# Mutating a minibinder against a cyclic nucleotide-binding domain

The target is a cyclic nucleotide-binding domain-containing protein from Bacteroidota.

Target sequence: MFDVLFSHIEHKVALSDAEKSAIAAFFTFKKIRKKQFILEEGDICMHLSFVNKGLIKSYRLHEKGNEHISLFGWEGWWISDFNSYINQQPATLYIDAVEDTELFLLSRAQ

Starting binder: MTKLEKFQKIALKHFKEEAKKNPKQLKKDQAEIDKIGSVTKEENAEFRIFSDVILNGLAKAIKEYLAQ

Computed backbone of the complex, before any changes:
Amino acid sequence: MFDVLFSHIEHKVALSDAEKSAIAAFFTFKKIRKKQFILEEGDICMHLSFVNKGLIKSYRLHEKGNEHISLFGWEGWWISDFNSYINQQPATLYIDAVEDTELFLLSRAQ
Amino acid sequence: MTKLEKFQKIALKHFKEEAKKNPKQLKKDQAEIDKIGSVTKEENAEFRIFSDVILNGLAKAIKEYLAQ
């Protein structure tokens, strides 16, 4: 379940199985369906999202509702409005699922 | 304070520190977000810096949390 997440983390830090279990407890697993939002413009971003499986996109809506895609995220990617997350400012991006997607979420300290 | 709350505070500290170390890259990432049109898979790969900033901060938070 956490194999993809820890394969990426372990590029930077070696962890025992017990340590992985302890750290894994800090993440929330979430399944979202195609077209469901992770973040909408104007909301405060409260989570960092890691893509375990699937595909998500981040974008702005321009006049007449056209999407201006800035990024696609697939297995192994972190996708969030990082400035919103850090500074607790309203998000400037929409983020939604291009297909059914599995995420690990890390909530922000208050 | 719960273990989760402690980890979240350590992680936020390191995320902020990593963001400060990469100000030019964060400005580049914001400018790319402002661009018109779709990106190719190759161009998209160049934007992994947000992922790298998060991963570096997370790894440092894990090291600090486990050392306590």
């Amino acid at each position: 379940m956490f194999d993809v997440l820890f394969s990426h983390i372990e590029h930077k830090v070696a962890l025992s199985d017990a340590e992985k279990s302890a750290i894994a407890a800090f993440f929330t697993f979430k399944k979202i369906r195609k077209k469901q939002f992770i973040l909408e413009e104007g909301d405060i971003c409260m989570h960092l999202s890691f893509v375990n499986k699937g595909l998500i996109k981040s974008y702005r809506l321009h006049e007449k509702g056209n999407e201006h895609i800035s990024l696609f995220g697939w297995e192994g990617w972190w996708i969030s409005d990082f400035n919103s997350y850090i500074n607790q400012q309203p998000a400037t991006l929409y983020i939604d699922a291009v297909e059914d997607t599995e995420l690990f979420l890390l909530s922000r300290a208050q | 304070m719960t273990k989760l709350e402690k980890f979240q505070k350590i992680a936020l500290k390191h995320f902020k520190e990593e963001a400060k170390k990469n100000p030019k890259q964060l400005k580049k990432d914001q400018a790319e977000i402002d661009k018109i049109g779709s990106v190719t898979k190759e161009e998209n790969a160049e934007f992994r810096i947000f992922s790298d900033v998060i991963l570096n901060g997370l790894a440092k938070a894990i090291k600090e949390y486990l050392a306590q």

All structures and binding outcomes here are computed, not measured.

## Variant 1

Q: Evaluate the binder mutations K to R at position 3, L to V at 12, I to V at 36 and A to V at 59: better, worse or equivalent?

A: Worse in prediction than the parent, meaning the best design so far. On helix 1, L12 reaches target R108 and A109, while the shorter V12 reaches only R108. That loss may matter, though V59 adds a contact with target V13.

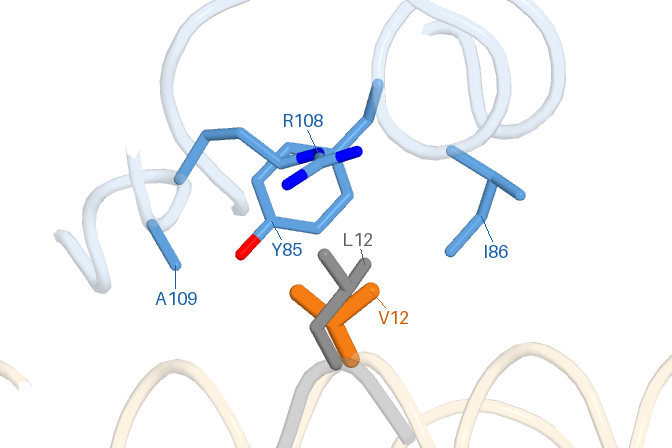
L to V at 12 near target R108 and A109, with the old side chain gray, the new orange and target residues blue. Dashes in these pictures mark polar contacts in a single prediction; the text follows the consensus of the predictions, so the two can differ.

## Variant 2

Q: Would one anticipate weaker binding with F to R at position 15 and I to M at 33?

A: Yes, far weaker binding is predicted, with no reliable placement on the target. The parent's F15 lies against target L48, F82, Y85 and L106. A charge probably suits that greasy patch poorly, though replacing I33, which touches target S70, could contribute.

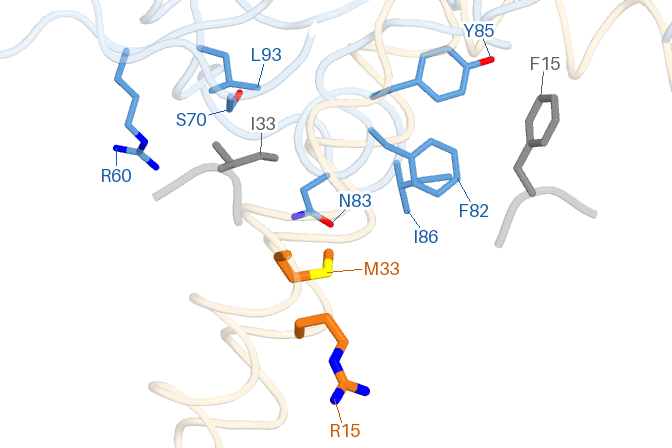
F to R at 15 and I to M at 33, laid onto the parent's pose, with target S70, F82 and Y85.

## Variant 3

Q: Do A to E at position 45, F to L at 47, I to Q at 54 and N to D at 56 improve binding, or are they a liability?

A: They improve predicted binding, giving a new parent. All four sit on helix 3. Q54 keeps isoleucine's contacts with target L48, W78 and F82, and its amide adds hydrogen bonds to target S80 and the W78 backbone. D56 turns a hydrogen bond with target K12 into a salt bridge, and L47 settles against target L71. Any of these could help.

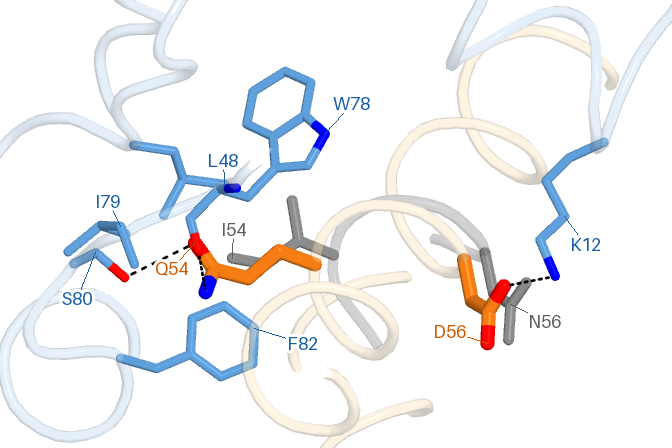
I to Q at 54 and N to D at 56, with target K12, W78 and S80.

## Variant 4

Q: Would you expect A to I at position 19, N to A at 44, L to F at 47 and Q to I at 54 to loosen the binder's hold?

A: Yes, the predicted hold loosens. Alanine cannot supply N44's hydrogen bond to the target F72 backbone, and I54 gives up both of glutamine's. These losses plausibly outweigh I19's closer contact with target I86.

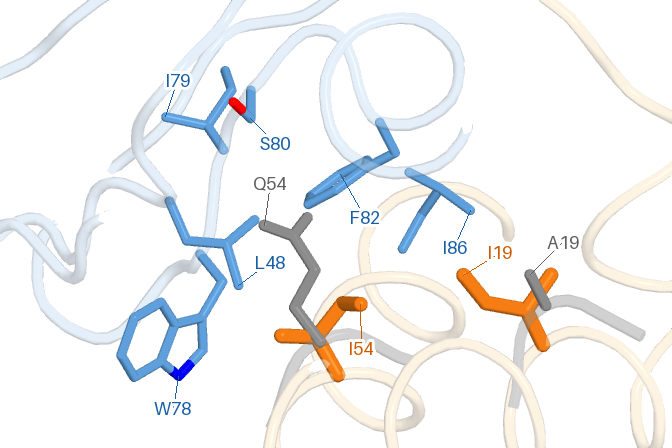
Q to I at 54 and A to I at 19, with target W78, S80 and I86.

## Variant 5

Q: Would the binder bind better or worse after N to S at position 44 and A to V at 59?

A: Better, by prediction, and this becomes the parent. The smaller S44 retains the hydrogen bond to the target F72 backbone, while the binder's loop at G37 and S38 gains hydrogen bonds to target H68 and I69. V59 reaches target V13, but it did so in variant 1 too, so that contact guarantees nothing.

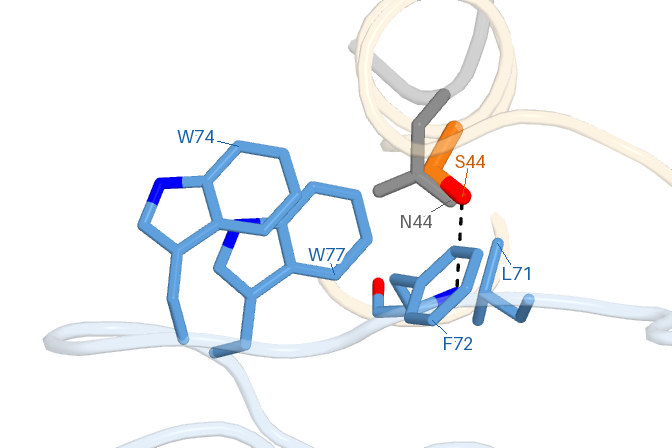
N to S at 44, with target F72 and W74.

## Variant 6

Q: Evaluate V to Y at position 59 with Y to G at 65: better, worse or equivalent?

A: Much worse in prediction, and no dependable complex emerges. Tyrosine may be too bulky where V59 meets target K12 and V13. Glycine removes the ring that covers target I23 and F26, and tends to destabilize helices.

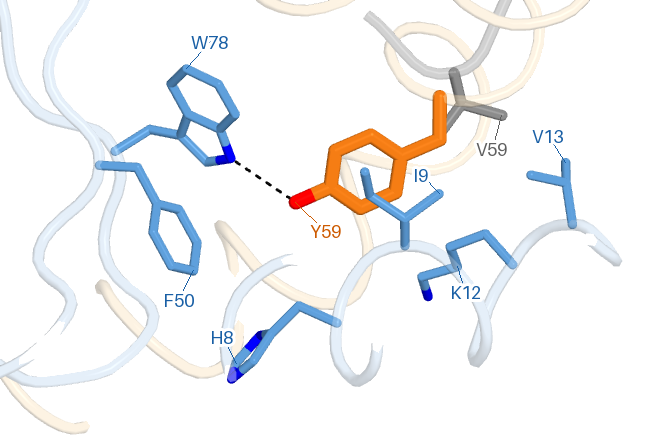
V to Y at 59, with target K12 and V13.

## Variant 7

Q: Would one anticipate weaker binding with L to F at position 4, F to K at 7, L to H at 47 and V to L at 53?

A: Yes, much weaker in prediction, with the binding mode left uncertain. All four original residues touch hydrophobic target side chains. A likely culprit is K7, which brings a charge where phenylalanine meets target F26 and L106.

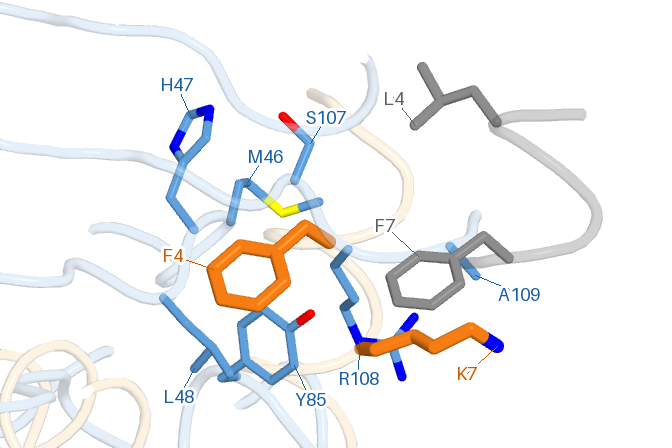
F to K at 7 and L to F at 4, laid onto the parent's pose, with target L48, Y85 and R108.

## Variant 8

Q: Do I to L at position 36 and L to H at 55 improve binding, or are they a liability?

A: Neither; they are predicted to be about neutral, so the parent stays. Like leucine, H55 touches target I9 and K12, and its polar ring adds hydrogen bonds to target W78 and the H8 backbone. Binder Q54 loses its bond to the W78 backbone, perhaps offsetting the gain. Position 36 makes no lasting contact.

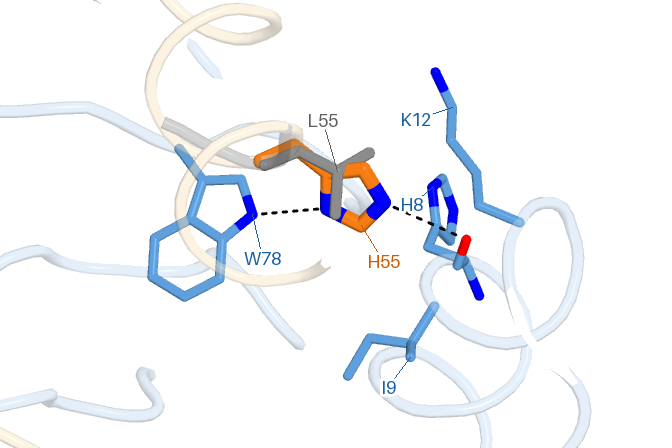
L to H at 55, with target H8, I9, K12 and W78.

## Variant 9

Q: Would you expect I to L at position 49 and L to H at 55 to loosen the hold?

A: No, the predicted hold tightens, and both mutations pass to the new parent. H55 makes the same bonds as in variant 8, and binder Q54 again loses one. Neither residue at 49 steadily touches the target, so the contacts do not explain the different outcome.

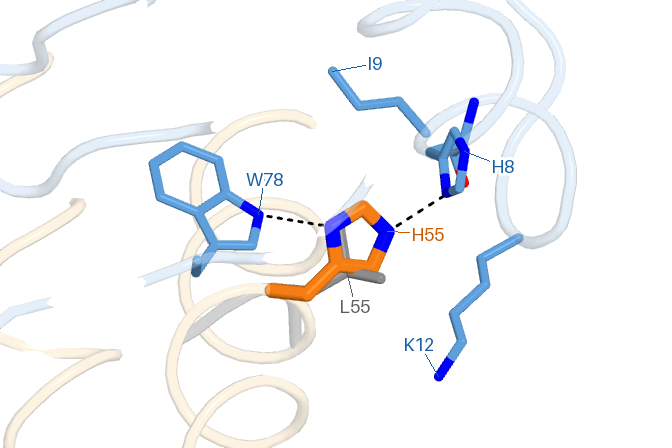
L to H at 55, with target H8, I9, K12 and W78.

## Variant 10

Q: Would the binder bind better or worse after L to M at position 12 and L to F at 66?

A: Neither; predicted binding is similar, and the parent stands. M12 trades target A109 for Y85 and I86. F66 extends from target E19 to L15, A22 and I23, but binder Y65 loses I23. Broader contact need not mean a better design.

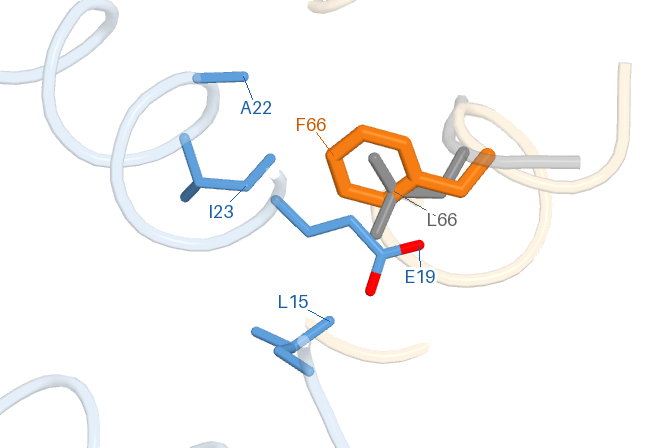
L to F at 66, with target L15, E19, A22 and I23.

## Variant 11

Q: Evaluate F to Y at both positions 7 and 15: better, worse or equivalent?

A: Far worse, as modelled. Y7 leaves target F26 and L106 and bonds to the target S70 backbone, suggesting that helix 1 has shifted. Y15 retains only target F82 from phenylalanine's patch. The added hydroxyls probably fit these nonpolar sites badly.

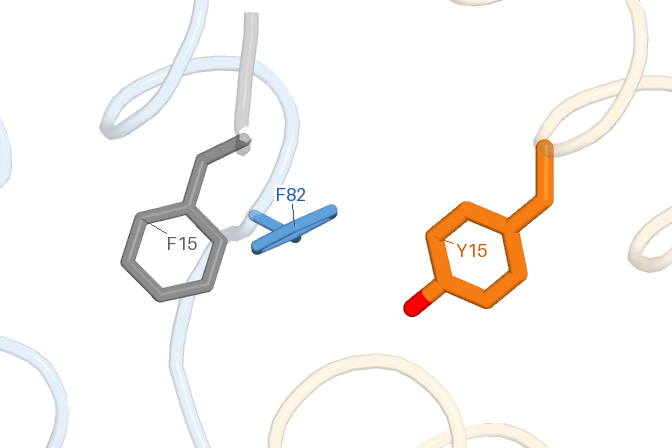
F to Y at 15 with target F82, the parent laid onto the variant's pose.

## Variant 12

Q: Would one anticipate weaker binding with S to R at position 38, L to F at 47, I to D at 62 and K to R at 63?

A: Yes, far weaker binding is predicted. R38 drops serine's bond to the target I69 backbone, and F47 loses target L71. D62 loses target I9 and puts an acid beside target E19 and I23, likely an unfavorable setting. R63's new salt bridge to E19 does not rescue the variant.

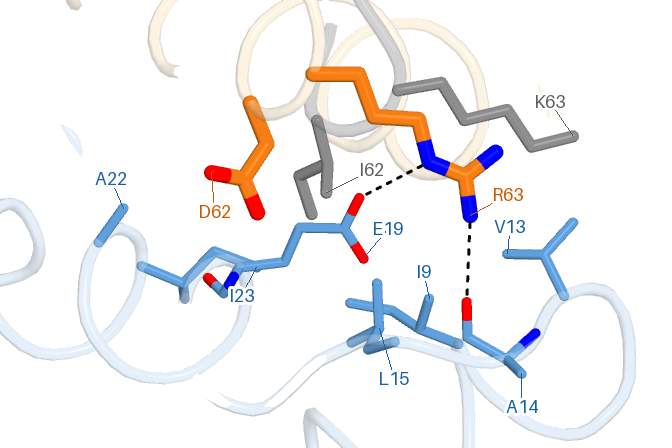
I to D at 62 and K to R at 63, with target I9, E19 and I23.

## Variant 13

Q: Do K to I at position 41, R to N at 48, F to L at 50 and Y to P at 65 improve binding, or are they a liability?

A: They are a severe predicted liability, leaving no trustworthy pose. The parent's long K41 and R48 lie against target W74 and W77 respectively, which shorter side chains may not reach. Proline removes Y65's ring and may distort helix 3.

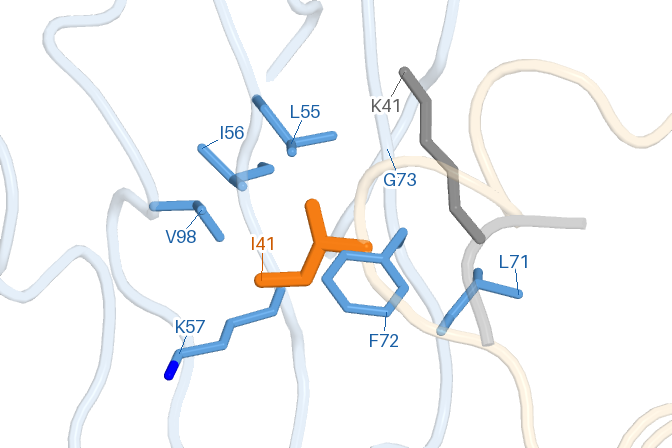
K to I at 41, laid onto the parent's pose, with target L55, L71 and F72.

## Variant 14

Q: Would you expect K to N at position 3 and F to W at 15 to loosen the hold?

A: Yes, it loosens in the prediction. N3 still touches target F26. W15 keeps most of phenylalanine's partners but loses target I86, and binder A19 loses target F82. The larger ring may fit less snugly.

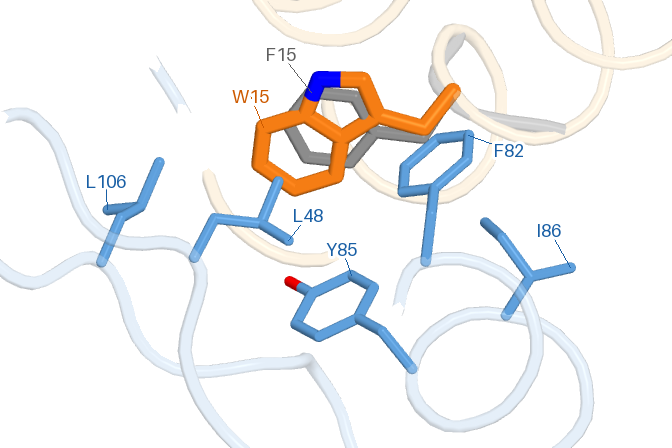
F to W at 15, with target L48, F82, Y85, I86 and L106.

## Variant 15

Q: Would the binder bind better or worse after F to L at position 7, K to V at 16, V to S at 39 and K to L at 41?

A: Far worse, by prediction, with no convincing docked structure. The mutations remove F7's ring from target F26 and L106, and replace V39, which lies against target I69 and S70. They also shorten the lysines touching target I86 and W74. The blame cannot be divided.

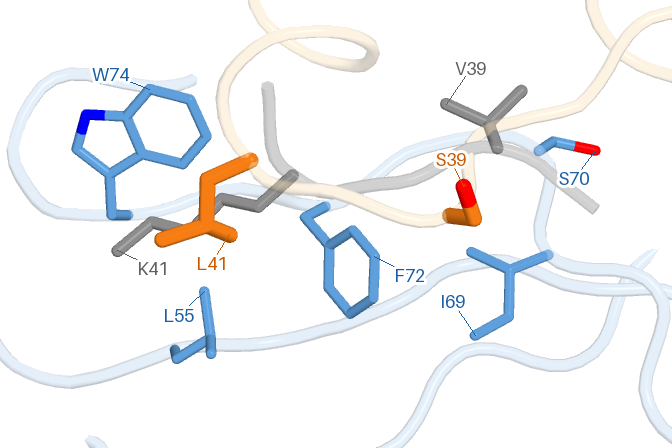
K to L at 41 and V to S at 39, with target I69, S70 and W74.

## Variant 16

Q: Evaluate K to M at position 3 with V to A at 39: better, worse or equivalent?

A: Much worse in prediction. M3 still touches target F26. A39 keeps the loop's backbone hydrogen bond to target I69 but loses valine's packing against I69 and S70, and binder S38 loses target H68. The loop seems to need side-chain support too.

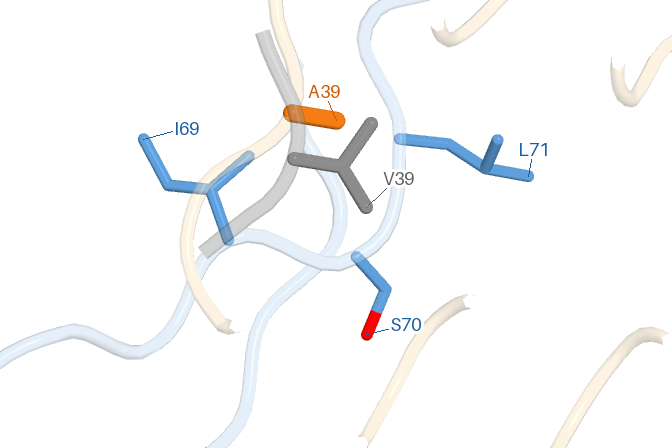
V to A at 39, with target I69, S70 and L71.

## Variant 17

Q: Would one anticipate weaker binding with L to M at position 12 and S to V at 44?

A: Yes, far weaker binding is predicted. M12 makes the same contacts as in the neutral variant 10, so suspicion falls on V44. Lacking a hydroxyl, it loses the bond to the target F72 backbone, along with contact to W74. Binder S38 also lets go of target H68 and I69.

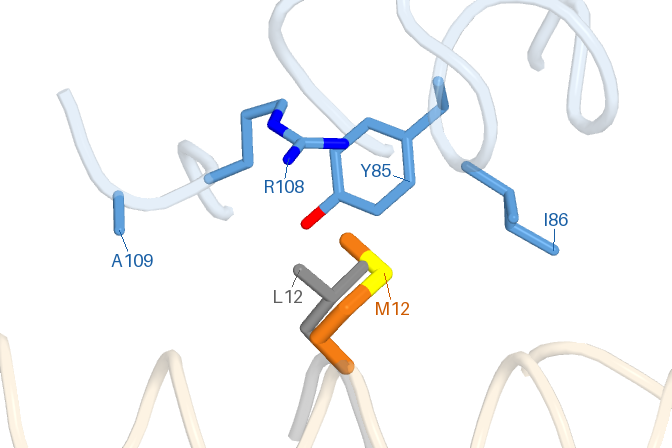
L to M at 12, with target Y85, I86, R108 and A109.

## Variant 18

Q: Do F to K at position 15, Q to M at 54, I to Y at 62 and L to F at 66 improve binding, or are they a liability?

A: They are a major predicted liability, and no credible pose results. K15 replaces the ring in the hydrophobic patch with a charge, M54 cannot match glutamine's bond to target S80, and Y62 may crowd target I9 and I23. F66, tolerated in variant 10, is less suspect.

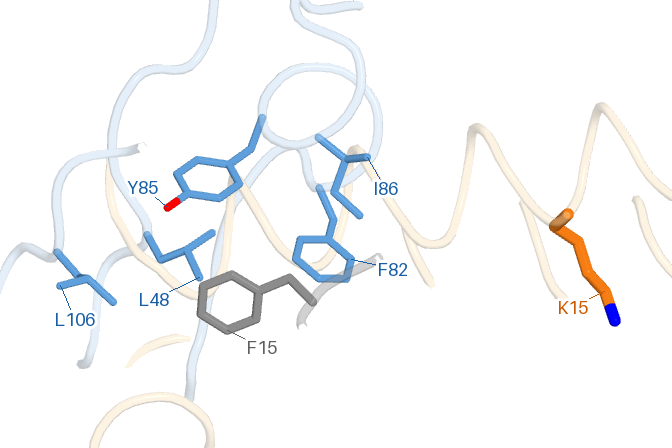
F to K at 15, laid onto the parent's pose, with target L48, F82, Y85, I86 and L106.

## What the target wants

Variant 9, which accumulates the mutations of variants 3, 5 and 9, is the best design overall. It is predicted to bind far better than the start, with a confidently modelled interface.

Final binder: MTKLEKFQKIALKHFKEEAKKNPKQLKKDQAEIDKIGSVTKEESEELRLFSDVQHDGLVKAIKEYLAQ

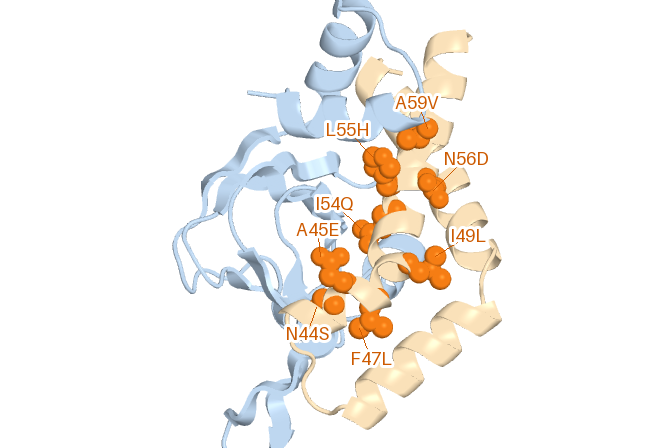
The final complex, with the target pale blue, the binder pale orange and side chains that differ from the start as orange spheres.

Most mutations come in groups, so preferences at single positions are inferences. On helix 1, the predictions favor phenylalanine at 7, against target F26 and L106, and at 15, against target L48, F82, Y85 and I86. In the loop, they favor S38 and V39 along target H68 to S70.

On helix 3, they favor polar side chains with defined partners: serine at 44 for the target F72 backbone, glutamine at 54 for target S80 and aspartate at 56 for target K12. Histidine at 55, bonding to target H8 and W78, is compatible but not a clear gain by itself. Hydrophobic L47, I62 and Y65 cover target L71, I9, I23 and F26.

The predictions argue against charged or otherwise altered side chains at 7 and 15, a smaller residue at 39, nonpolar residues at 44 and 54, an acid at 62, and glycine or proline at 65.